Engineer: The target is thioredoxin, a small redox protein, from an amniote. Its sequence is MVKQIENKENFDSELKEAGEKLVVVNSSATWCKPCKMIKPFFHSFCEEYSGMIFIEVDVDDCQDVATTQDEMKYMPTFQFYKNGQKMSEVSGTNKEKLKSMNSSNCGSC

The starting binder is a nanobody: DVQLVESGGGLVQPGGSLRLSCAASGDSVSDLIMGWYRQAPGKQRELVATIRGRHYKEYADSVKGRFTISRDNAKNTVYLQMNSLRPEDTAVYYCNAKDQPYPYDLIDYWGQGTLVTVSS

Folding the sequences together gives this model.
Amino acid sequence: MVKQIENKENFDSELKEAGEKLVVVNSSATWCKPCKMIKPFFHSFCEEYSGMIFIEVDVDDCQDVATTQDEMKYMPTFQFYKNGQKMSEVSGTNKEKLKSMNSSNCGSC
Amino acid sequence: DVQLVESGGGLVQPGGSLRLSCAASGDSVSDLIMGWYRQAPGKQRELVATIRGRHYKEYADSVKGRFTISRDNAKNTVYLQMNSLRPEDTAVYYCNAKDQPYPYDLIDYWGQGTLVTVSS
């Protein structure tokens, strides 16, 4: 299931609880049409990549996470975390690039 | 395409109140960054208030505590409640909507404006 993040404490807790699993964070907003268009594709990852954690953050509802991350000008933005550390990110709606980043950042999934 | 129609402007005495309305069509106000801007004669258009996301609101310092932006999703309408009005609030007030139809692009939509005059 894609997890909805409501604040920075929730975000930090999810990163900690993920352990060594890859965490993919989708940063979006209600006024971002590309975010809406790619959302079903992002949600499908839960079935395809069962060893990974998928998180959604609305930048307007969760300002303290958005402020922490610094790149909310370009949406949607997908960020990849492992062991609490940001590994990479990609913005926009290139589905093939997003899938390739799931595989390359996860390694053994 | 988003279309915006303002109403509620008029003449009011200092200390009075007025409520502006912005009826939107073409998209839901909950799916847009909605805002009010104003332009006094000879001045640049300036931000007054915005509302976006679930409950995120911002106000210009000059109106904090006096103006309140709100949204009625069922009527697809945004309001600006203006209290304790001052002569310096005299301006044409414009409703604004923003969305991001493509990656990296924010697009503005503007209403026609409604005149607010604060004068004895």
């Amino acid at each position: 299931m894609v997890k909805q993040i409501e604040n920075k404490e929730n975000f930090d807790s999810e990163l900690k609880e993920a352990g060594e699993k890859l965490v993919v964070v989708n940063s979006s907003a209600t006024w971002c049409k590309p975010c809406k268009m790619i959302k079903p594709f992002f949600h499908s990852f839960c079935e395809e990549y069962s060893g990974m954690i998928f998180i959604e953050v609305d930048v307007d509802d969760c300002q303290d996470v958005a402020t922490t991350q610094d790149e909310m000008k370009y949406m949607p933005t997908f960020q990849f975390y492992k062991n609490g550390q940001k590994m990479s990110e990609v913005s926009g709606t290139n589905k093939e690039k997003l899938k390739s980043m799931n595989s390359s950042n996860c390694g053994s999934c | 395409d988003v279309q915006l129609v303002e109403s509620g402007g008029g003449l009011v005495q200092p200390g009075g109140s007025l409520r502006l309305s912005c009826a939107a069509s073409g998209d839901s106000v909950s799916d847009l960054i909605m805002g009010w801007y104003r332009q006094a004669p000879g001045k640049q258009r300036e931000l007054v208030a915005t509302i976006r996301g679930r409950h995120y609101k911002e106000y210009a310092d000059s109106v904090k505590g006096r103006f309140t932006i709100s949204r009625d999703n069922a009527k697809n309408t945004v309001y600006l409640q203006m209290n304790s009005l001052r002569p310096e609030d005299t301006a044409v007030y414009y409703c604004n909507a923003k969305d991001q139809p493509y990656p990296y692009d924010l697009i503005d939509y503007w209403g026609q404006g409604t005149l607010v005059t604060v004068s004895s």

With each chain numbered sequentially, where is the site?

Analyst: It spans the target's Thr30 to Lys36, including the exposed Trp31, plus Asp60 and Asp61, Met72 to Met75, and Ser91 to Thr93. All structures and binding effects here come from prediction, with no laboratory measurement behind them.

Engineer: Take the starting binder as the parent. What does glutamate in place of Asp31, in CDR1, do?

Analyst: Predicted binding is about the same, so the parent stays. Either acid forms a salt bridge with target Lys36, whose flexible side chain probably accommodates the extra length.

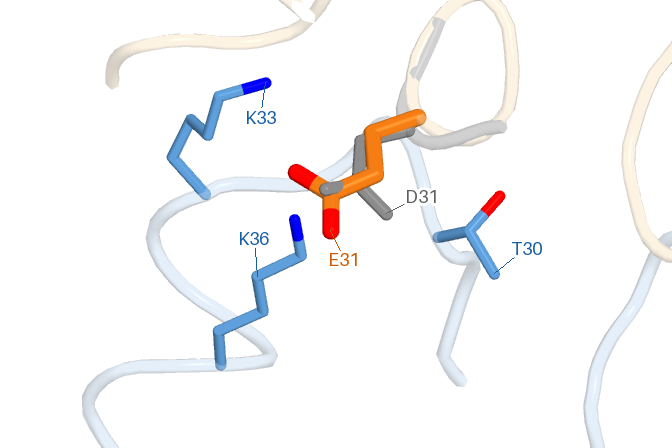
Glutamate replacing Asp31 near target Thr30, Lys33 and Lys36, with the old side chain gray, the new orange and target residues blue. These views use one predicted model apiece and draw its polar contacts as dashes; the text goes by what most predictions agree on, which may be fewer bonds.

Engineer: And that glutamate together with valine in place of Gly53, in CDR2?

Analyst: Predicted binding is far weaker, with no reliable placement on the target. Gly53 grazes target Thr30, Asp60 and Asp61. Since the glutamate alone is tolerated, valine is the likely cause, perhaps by crowding that spot or straining the loop.

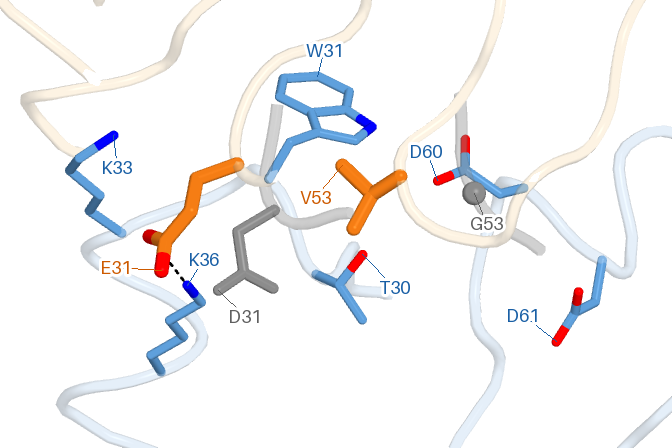
Glutamate at 31 and valine at 53, with target Thr30, Lys36, Asp60 and Asp61.

Engineer: What about tryptophan in place of Pro103, in CDR3?

Analyst: Predicted affinity increases, and this design becomes the parent. Proline rests against target Pro34 and Gly92; the broad indole ring also reaches Tyr74 and Ser91. Binder Arg52 gains packing on target Trp31. The added coverage apparently outweighs hydrogen bonds lost by binder Ser30, Gln100 and Tyr104.

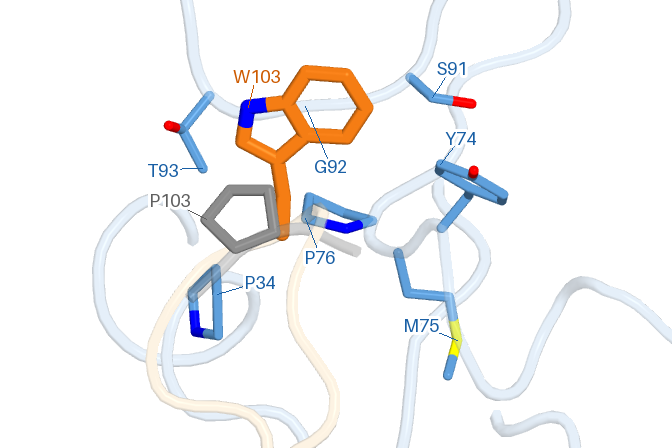
Tryptophan replacing Pro103, with target Pro34, Tyr74, Ser91 and Gly92.

Engineer: How about isoleucine in place of Leu32, in CDR1, and proline in place of Asp105, in CDR3?

Analyst: Predicted affinity decreases sharply, and no dependable complex emerges. Leu32 only brushes target Trp31 and Lys33, as Asp105 does Lys73. Branching near the backbone or a rigid proline could distort the loops, but the effects can't be separated.

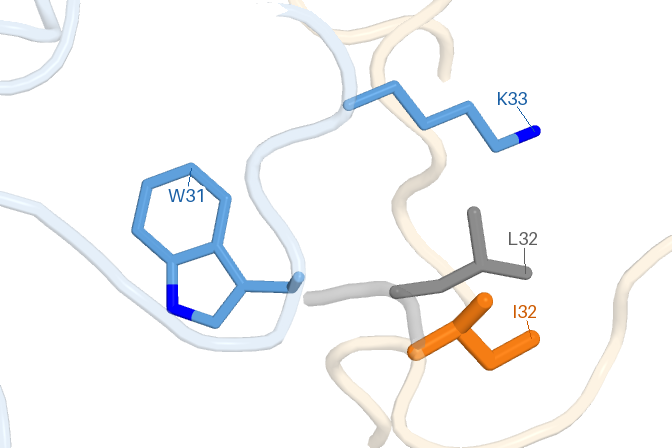
Isoleucine replacing Leu32, with target Trp31 and Lys33.

Engineer: Within CDR1, what about tyrosine in place of Ser30 and methionine in place of Ile33?

Analyst: Predicted binding is weaker. Tyrosine turns a faint contact with target Thr30 into packing and a backbone hydrogen bond, while methionine lies against target Trp31 as isoleucine does. Hydrogen bonds also appear elsewhere, so the contacts don't explain the decline.

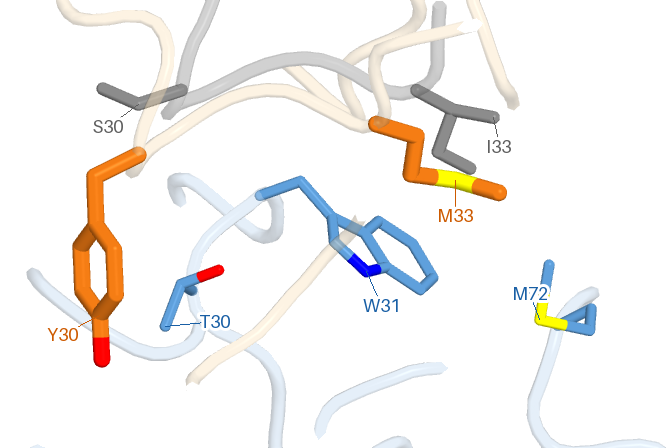
Tyrosine at 30 and methionine at 33, with target Thr30, Trp31 and Met72.

Engineer: In CDR3, alanine in place of Pro101 and glycine in place of Leu106?

Analyst: This design has much weaker predicted binding and an uncertain position. Pro101 lightly touches target Lys33 and Pro34, and Leu106 skims Trp31 and Met72. Both changes add backbone freedom, which may loosen the loop.

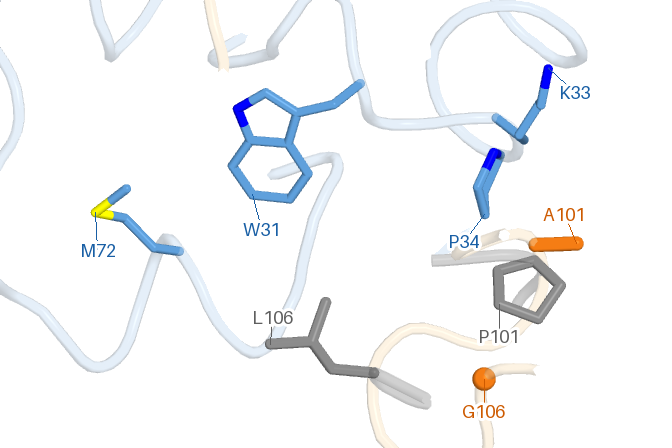
Alanine at 101 and glycine at 106, with target Trp31, Lys33, Pro34 and Met72.

Engineer: What does lysine in place of Leu32 do alone?

Analyst: Predicted affinity decreases steeply, leaving no credible binding arrangement. With so little contact to target Trp31 and Lys33, leucine may mainly support CDR1's shape. Lysine would fit a nonpolar support role poorly and bring positive charge near the target's Lys33.

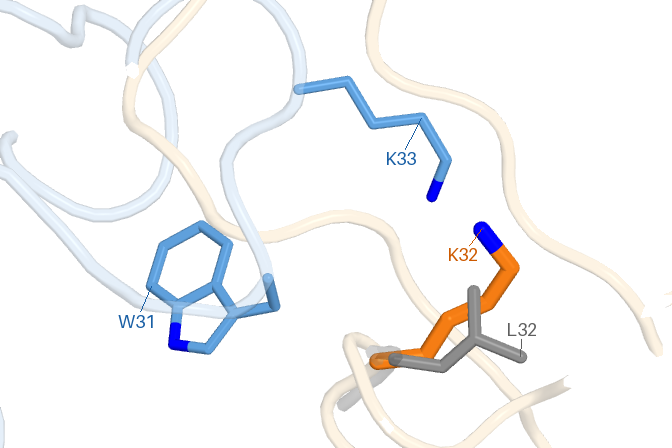
Lysine replacing Leu32, overlaid on the parent's pose, with target Trp31 and Lys33.

Engineer: And glutamate in place of Asp99, in CDR3?

Analyst: Predicted binding is weaker. The salt bridge to target Lys33 persists and hydrogen bonds appear elsewhere, but binder Arg52 loses its packing on target Trp31. The longer acid may shift the fit, so preserving charge seems insufficient here.

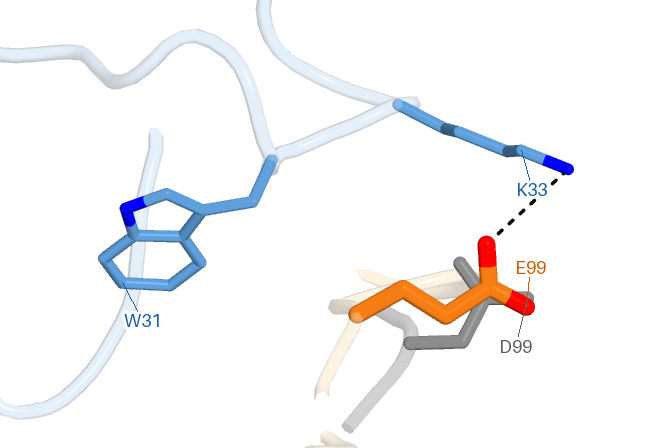
Glutamate replacing Asp99, with target Trp31 and Lys33.

Engineer: What about arginine in place of His55, in CDR2, and phenylalanine in place of Gln100, in CDR3?

Analyst: Predicted binding is stronger, and both changes carry forward. His55 has no consistent partner, whereas arginine just reaches the target's acidic Asp61. Phenylalanine gives up glutamine's packing on target Cys32 and hydrogen bonds to the Lys73 and Met75 backbone, but lies against Trp31, Met72 and Lys73. The main-chain bond to target Lys33 remains.

Binder Tyr56 also gains packing on target Asp60, and Trp103 a hydrogen bond to target Tyr74's backbone. Charge complementarity, aromatic packing or both could be responsible.

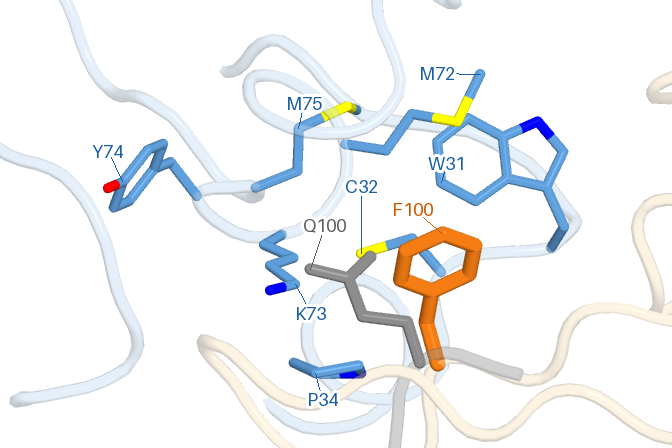
Phenylalanine replacing Gln100, with target Trp31, Cys32, Met72, Lys73 and Met75.

Engineer: Now valine in place of Asp31, tryptophan in place of Pro101 and serine in place of Trp103?

Analyst: Predicted affinity decreases. Valine cannot keep the salt bridge to target Lys36, and little serine loses the indole's contacts with target Pro34, Tyr74, Ser91 and Gly92. The new tryptophan leans on target Lys33, and binder Phe100 gains packing, apparently without making up the difference.

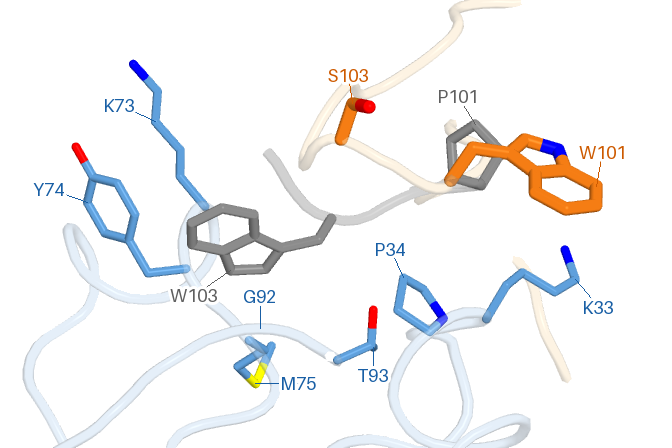
Tryptophan at 101 and serine at 103, with target Lys33, Pro34, Tyr74 and Gly92.

Engineer: Proline in place of Asp31, leucine in place of Ile33 and valine in place of Leu106?

Analyst: Much weaker binding is predicted, with no settled orientation. Proline removes the acid facing target Lys36 and restricts the backbone, while leucine reshapes the side chain against target Trp31 and Met72. Leu106 has no lasting target contact in this parent. Any of these changes could contribute.

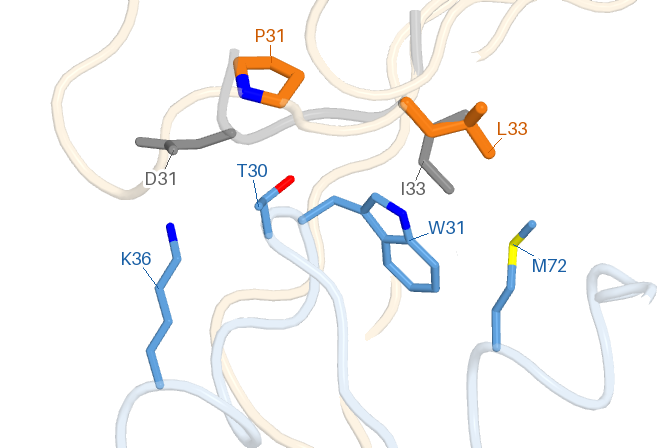
Proline at 31 and leucine at 33, overlaid on the parent's pose, with target Trp31, Lys36 and Met72.

Engineer: What about aspartate in place of Arg52, in CDR2, and tryptophan in place of Tyr102, in CDR3?

Analyst: Predicted affinity decreases greatly, and the complex is poorly defined. Arg52 lies along target Trp31 and Met72 and forms a salt bridge with Asp60; aspartate would set acid against acid. That is a plausible cause, though the change at Tyr102, which grazes target Pro34, may also matter.

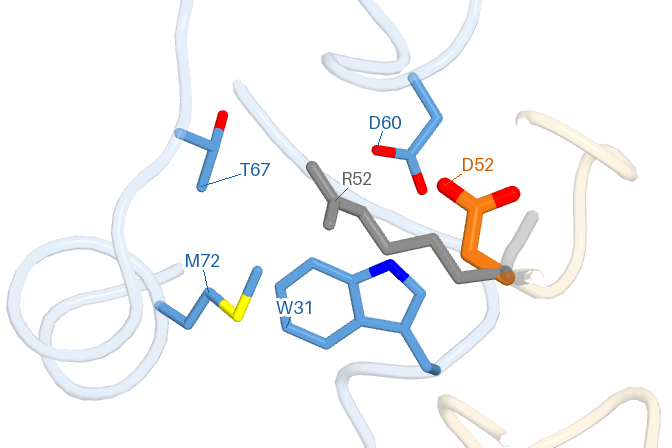
Aspartate replacing Arg52, overlaid on the parent's pose, with target Trp31, Asp60 and Met72.

Engineer: Aspartate in place of Ser30, valine in place of Leu32 and serine in place of Arg54?

Analyst: Predicted binding is far weaker, without a trustworthy placement. Serine cannot reproduce the salt bridge from CDR2's Arg54 to target Asp61. Ser30 and Leu32 contact the target only lightly, but valine may disturb CDR1, consistent with the other Leu32 replacements.

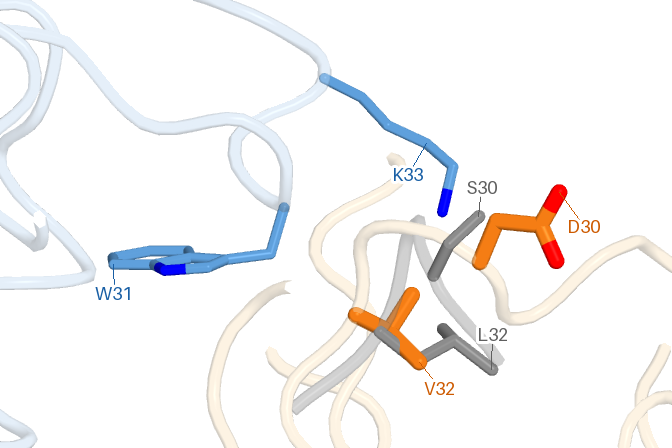
Aspartate at 30 and valine at 32, overlaid on the parent's pose, with target Trp31 and Lys33.

Engineer: How about valine in place of Ile33 and glutamate in place of Tyr102?

Analyst: Predicted affinity is essentially unchanged, and the parent stays. The shorter valine keeps target Trp31 but loses Met72. Glutamate skims target Pro34 just as tyrosine does, suggesting that the ring at 102 adds little.

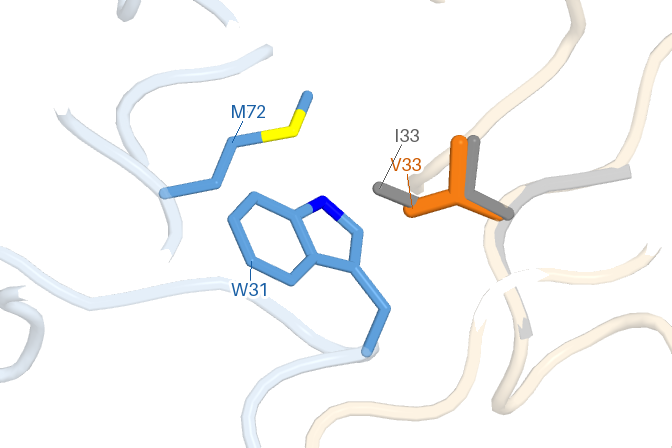
Valine replacing Ile33, with target Trp31 and Met72.

Engineer: Tyrosine in place of both Asp27, in CDR1, and Gly53, with phenylalanine in place of Tyr104, in CDR3?

Analyst: The prediction is for much weaker binding, with no clear docking position. Asp27's salt bridge to target Lys33 becomes impossible, and a large ring replaces the glycine beside target Trp31 and Asp60. Phenylalanine could in principle keep Tyr104's packing on target Tyr74 and main-chain bond to Lys73, so the other changes seem likelier causes.

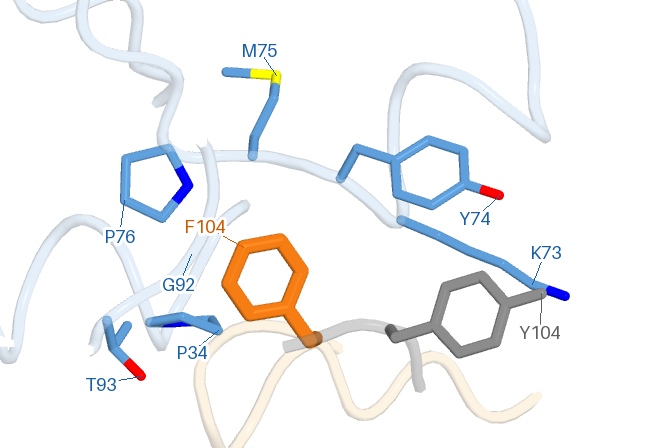
Phenylalanine replacing Tyr104, overlaid on the parent's pose, with target Lys73 and Tyr74.

Engineer: Threonine in place of Ser30, methionine in place of Gly53 and serine in place of Tyr104?

Analyst: Predicted affinity decreases markedly, and the binder's location is uncertain. Threonine is a modest change beside target Thr30, but serine removes the ring against target Tyr74, and methionine may crowd the glycine's space. Their shares are unresolved.

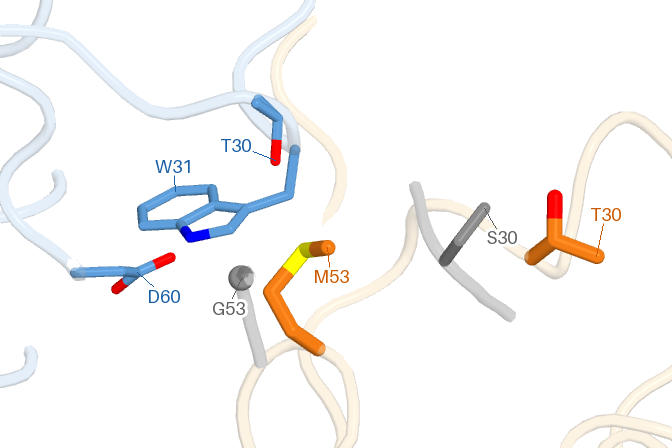
Threonine at 30 and methionine at 53, with target Thr30, Trp31 and Asp60.

Engineer: What about alanine in place of Ile33 and glutamate in place of Tyr104?

Analyst: Predicted binding is weaker. Alanine keeps target Trp31 but loses Met72, while glutamate preserves the contacts with target Lys73 and Tyr74. Despite gains by binder Asp31 and Phe100, Trp103 loses its hydrogen bond to target Tyr74. The smaller side chains may simply bury less nonpolar surface.

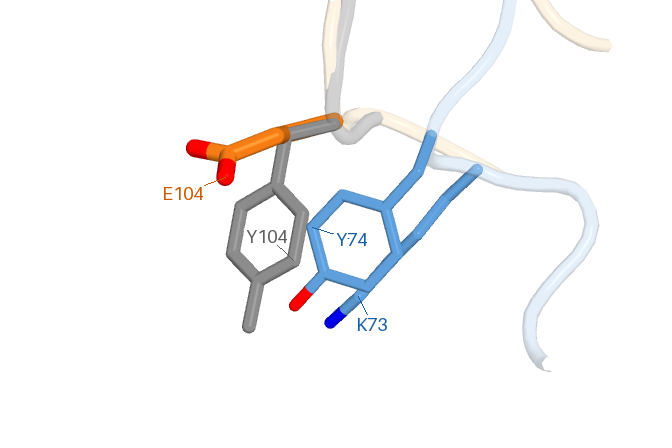
Glutamate replacing Tyr104, with target Lys73 and Tyr74.

Engineer: Serine in place of Ile33 and glutamine in place of Gly53?

Analyst: Far weaker binding is predicted, with no convincing complex. Serine puts a small polar group where isoleucine meets target Trp31 and Met72, and glutamine adds bulk near target Asp60. Either could hurt, though every design replacing Gly53 has fared this way.

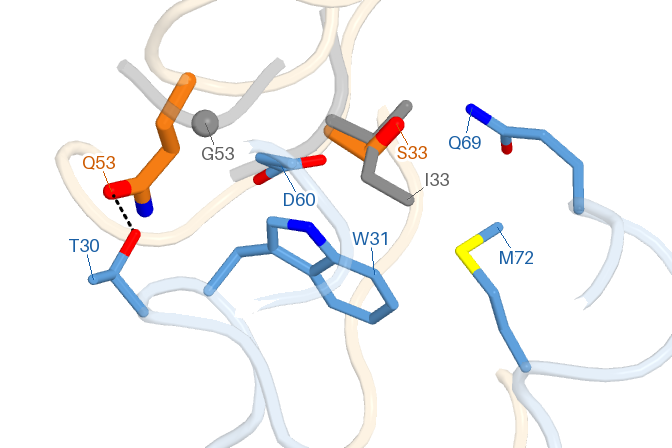
Serine at 33 and glutamine at 53, with target Thr30, Trp31, Asp60 and Met72.

Engineer: In CDR3, histidine in place of Phe100, proline in place of Trp103 and glutamate in place of Asp105?

Analyst: Predicted affinity increases, making this the new parent. Histidine combines a flat ring with polar nitrogens: it packs against target Trp31, Cys32, Pro34 and Lys73, and adds hydrogen bonds to the backbone of Met72, Lys73 and Met75. Proline gives up target Tyr74 and Ser91 but keeps Pro34 and Gly92 and reaches Thr93.

Binder Tyr104 regains its bond to target Ser91's backbone, and glutamate, like aspartate, only grazes target Lys73. Histidine is an appealing explanation, especially as proline previously trailed tryptophan, but no design isolates it.

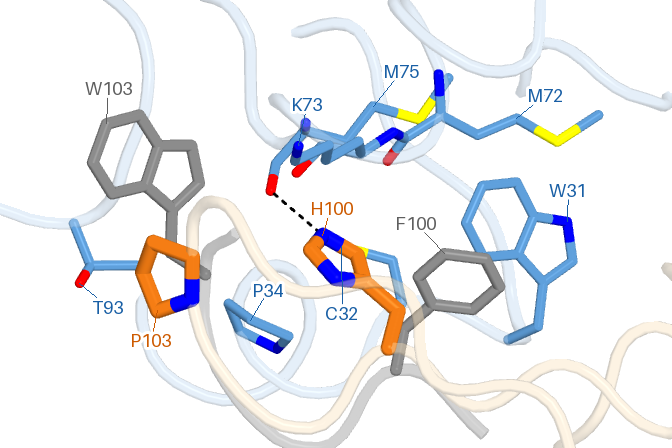
Histidine at 100 and proline at 103, with target Trp31, Cys32, Pro34, Met72, Lys73, Met75 and Thr93.

Engineer: Which design is best overall?

Analyst: That last one: DVQLVESGGGLVQPGGSLRLSCAASGDSVSDLIMGWYRQAPGKQRELVATIRGRRYKEYADSVKGRFTISRDNAKNTVYLQMNSLRPEDTAVYYCNAKDHPYPYELIDYWGQGTLVTVSS

It differs from the start by arginine at 55, histidine at 100 and glutamate at 105. Predicted binding is far stronger, and the modelled interface is moderately confident.

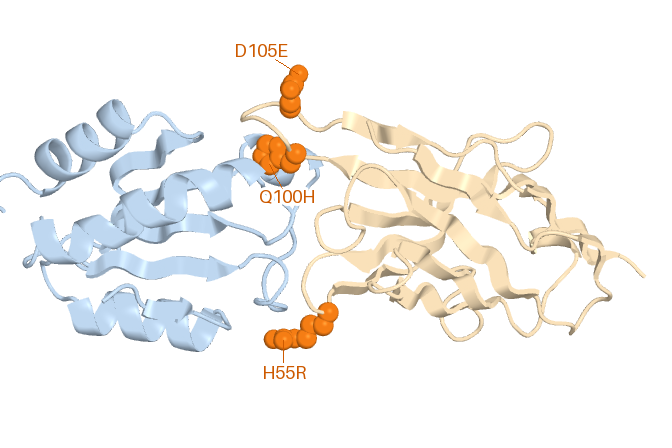
The final complex, target pale blue and binder pale orange, with side chains differing from the start as orange spheres.

Engineer: What does this target want from a binder?

Analyst: The predictions favor packing around target Trp31, supplied by a nonpolar isoleucine or valine at binder position 33, the long Arg52 and a ring at 100. The best design has histidine there, which also hydrogen-bonds to the target backbone. Tyr104 covers target Tyr74, and proline or tryptophan at 103 covers target Pro34 and Gly92, depending on the accompanying changes.

Around that center, they favor complementary charges: binder Asp27 and Asp99 for target Lys33, either acid at 31 for target Lys36, and arginines at 52, 54 and 55 for target Asp60 and Asp61.

They argue against replacing Gly53 or Leu32, lengthening Asp99, or removing those charges, though much of that evidence comes from combined changes. Even residues with little target contact may be needed for predicted binding.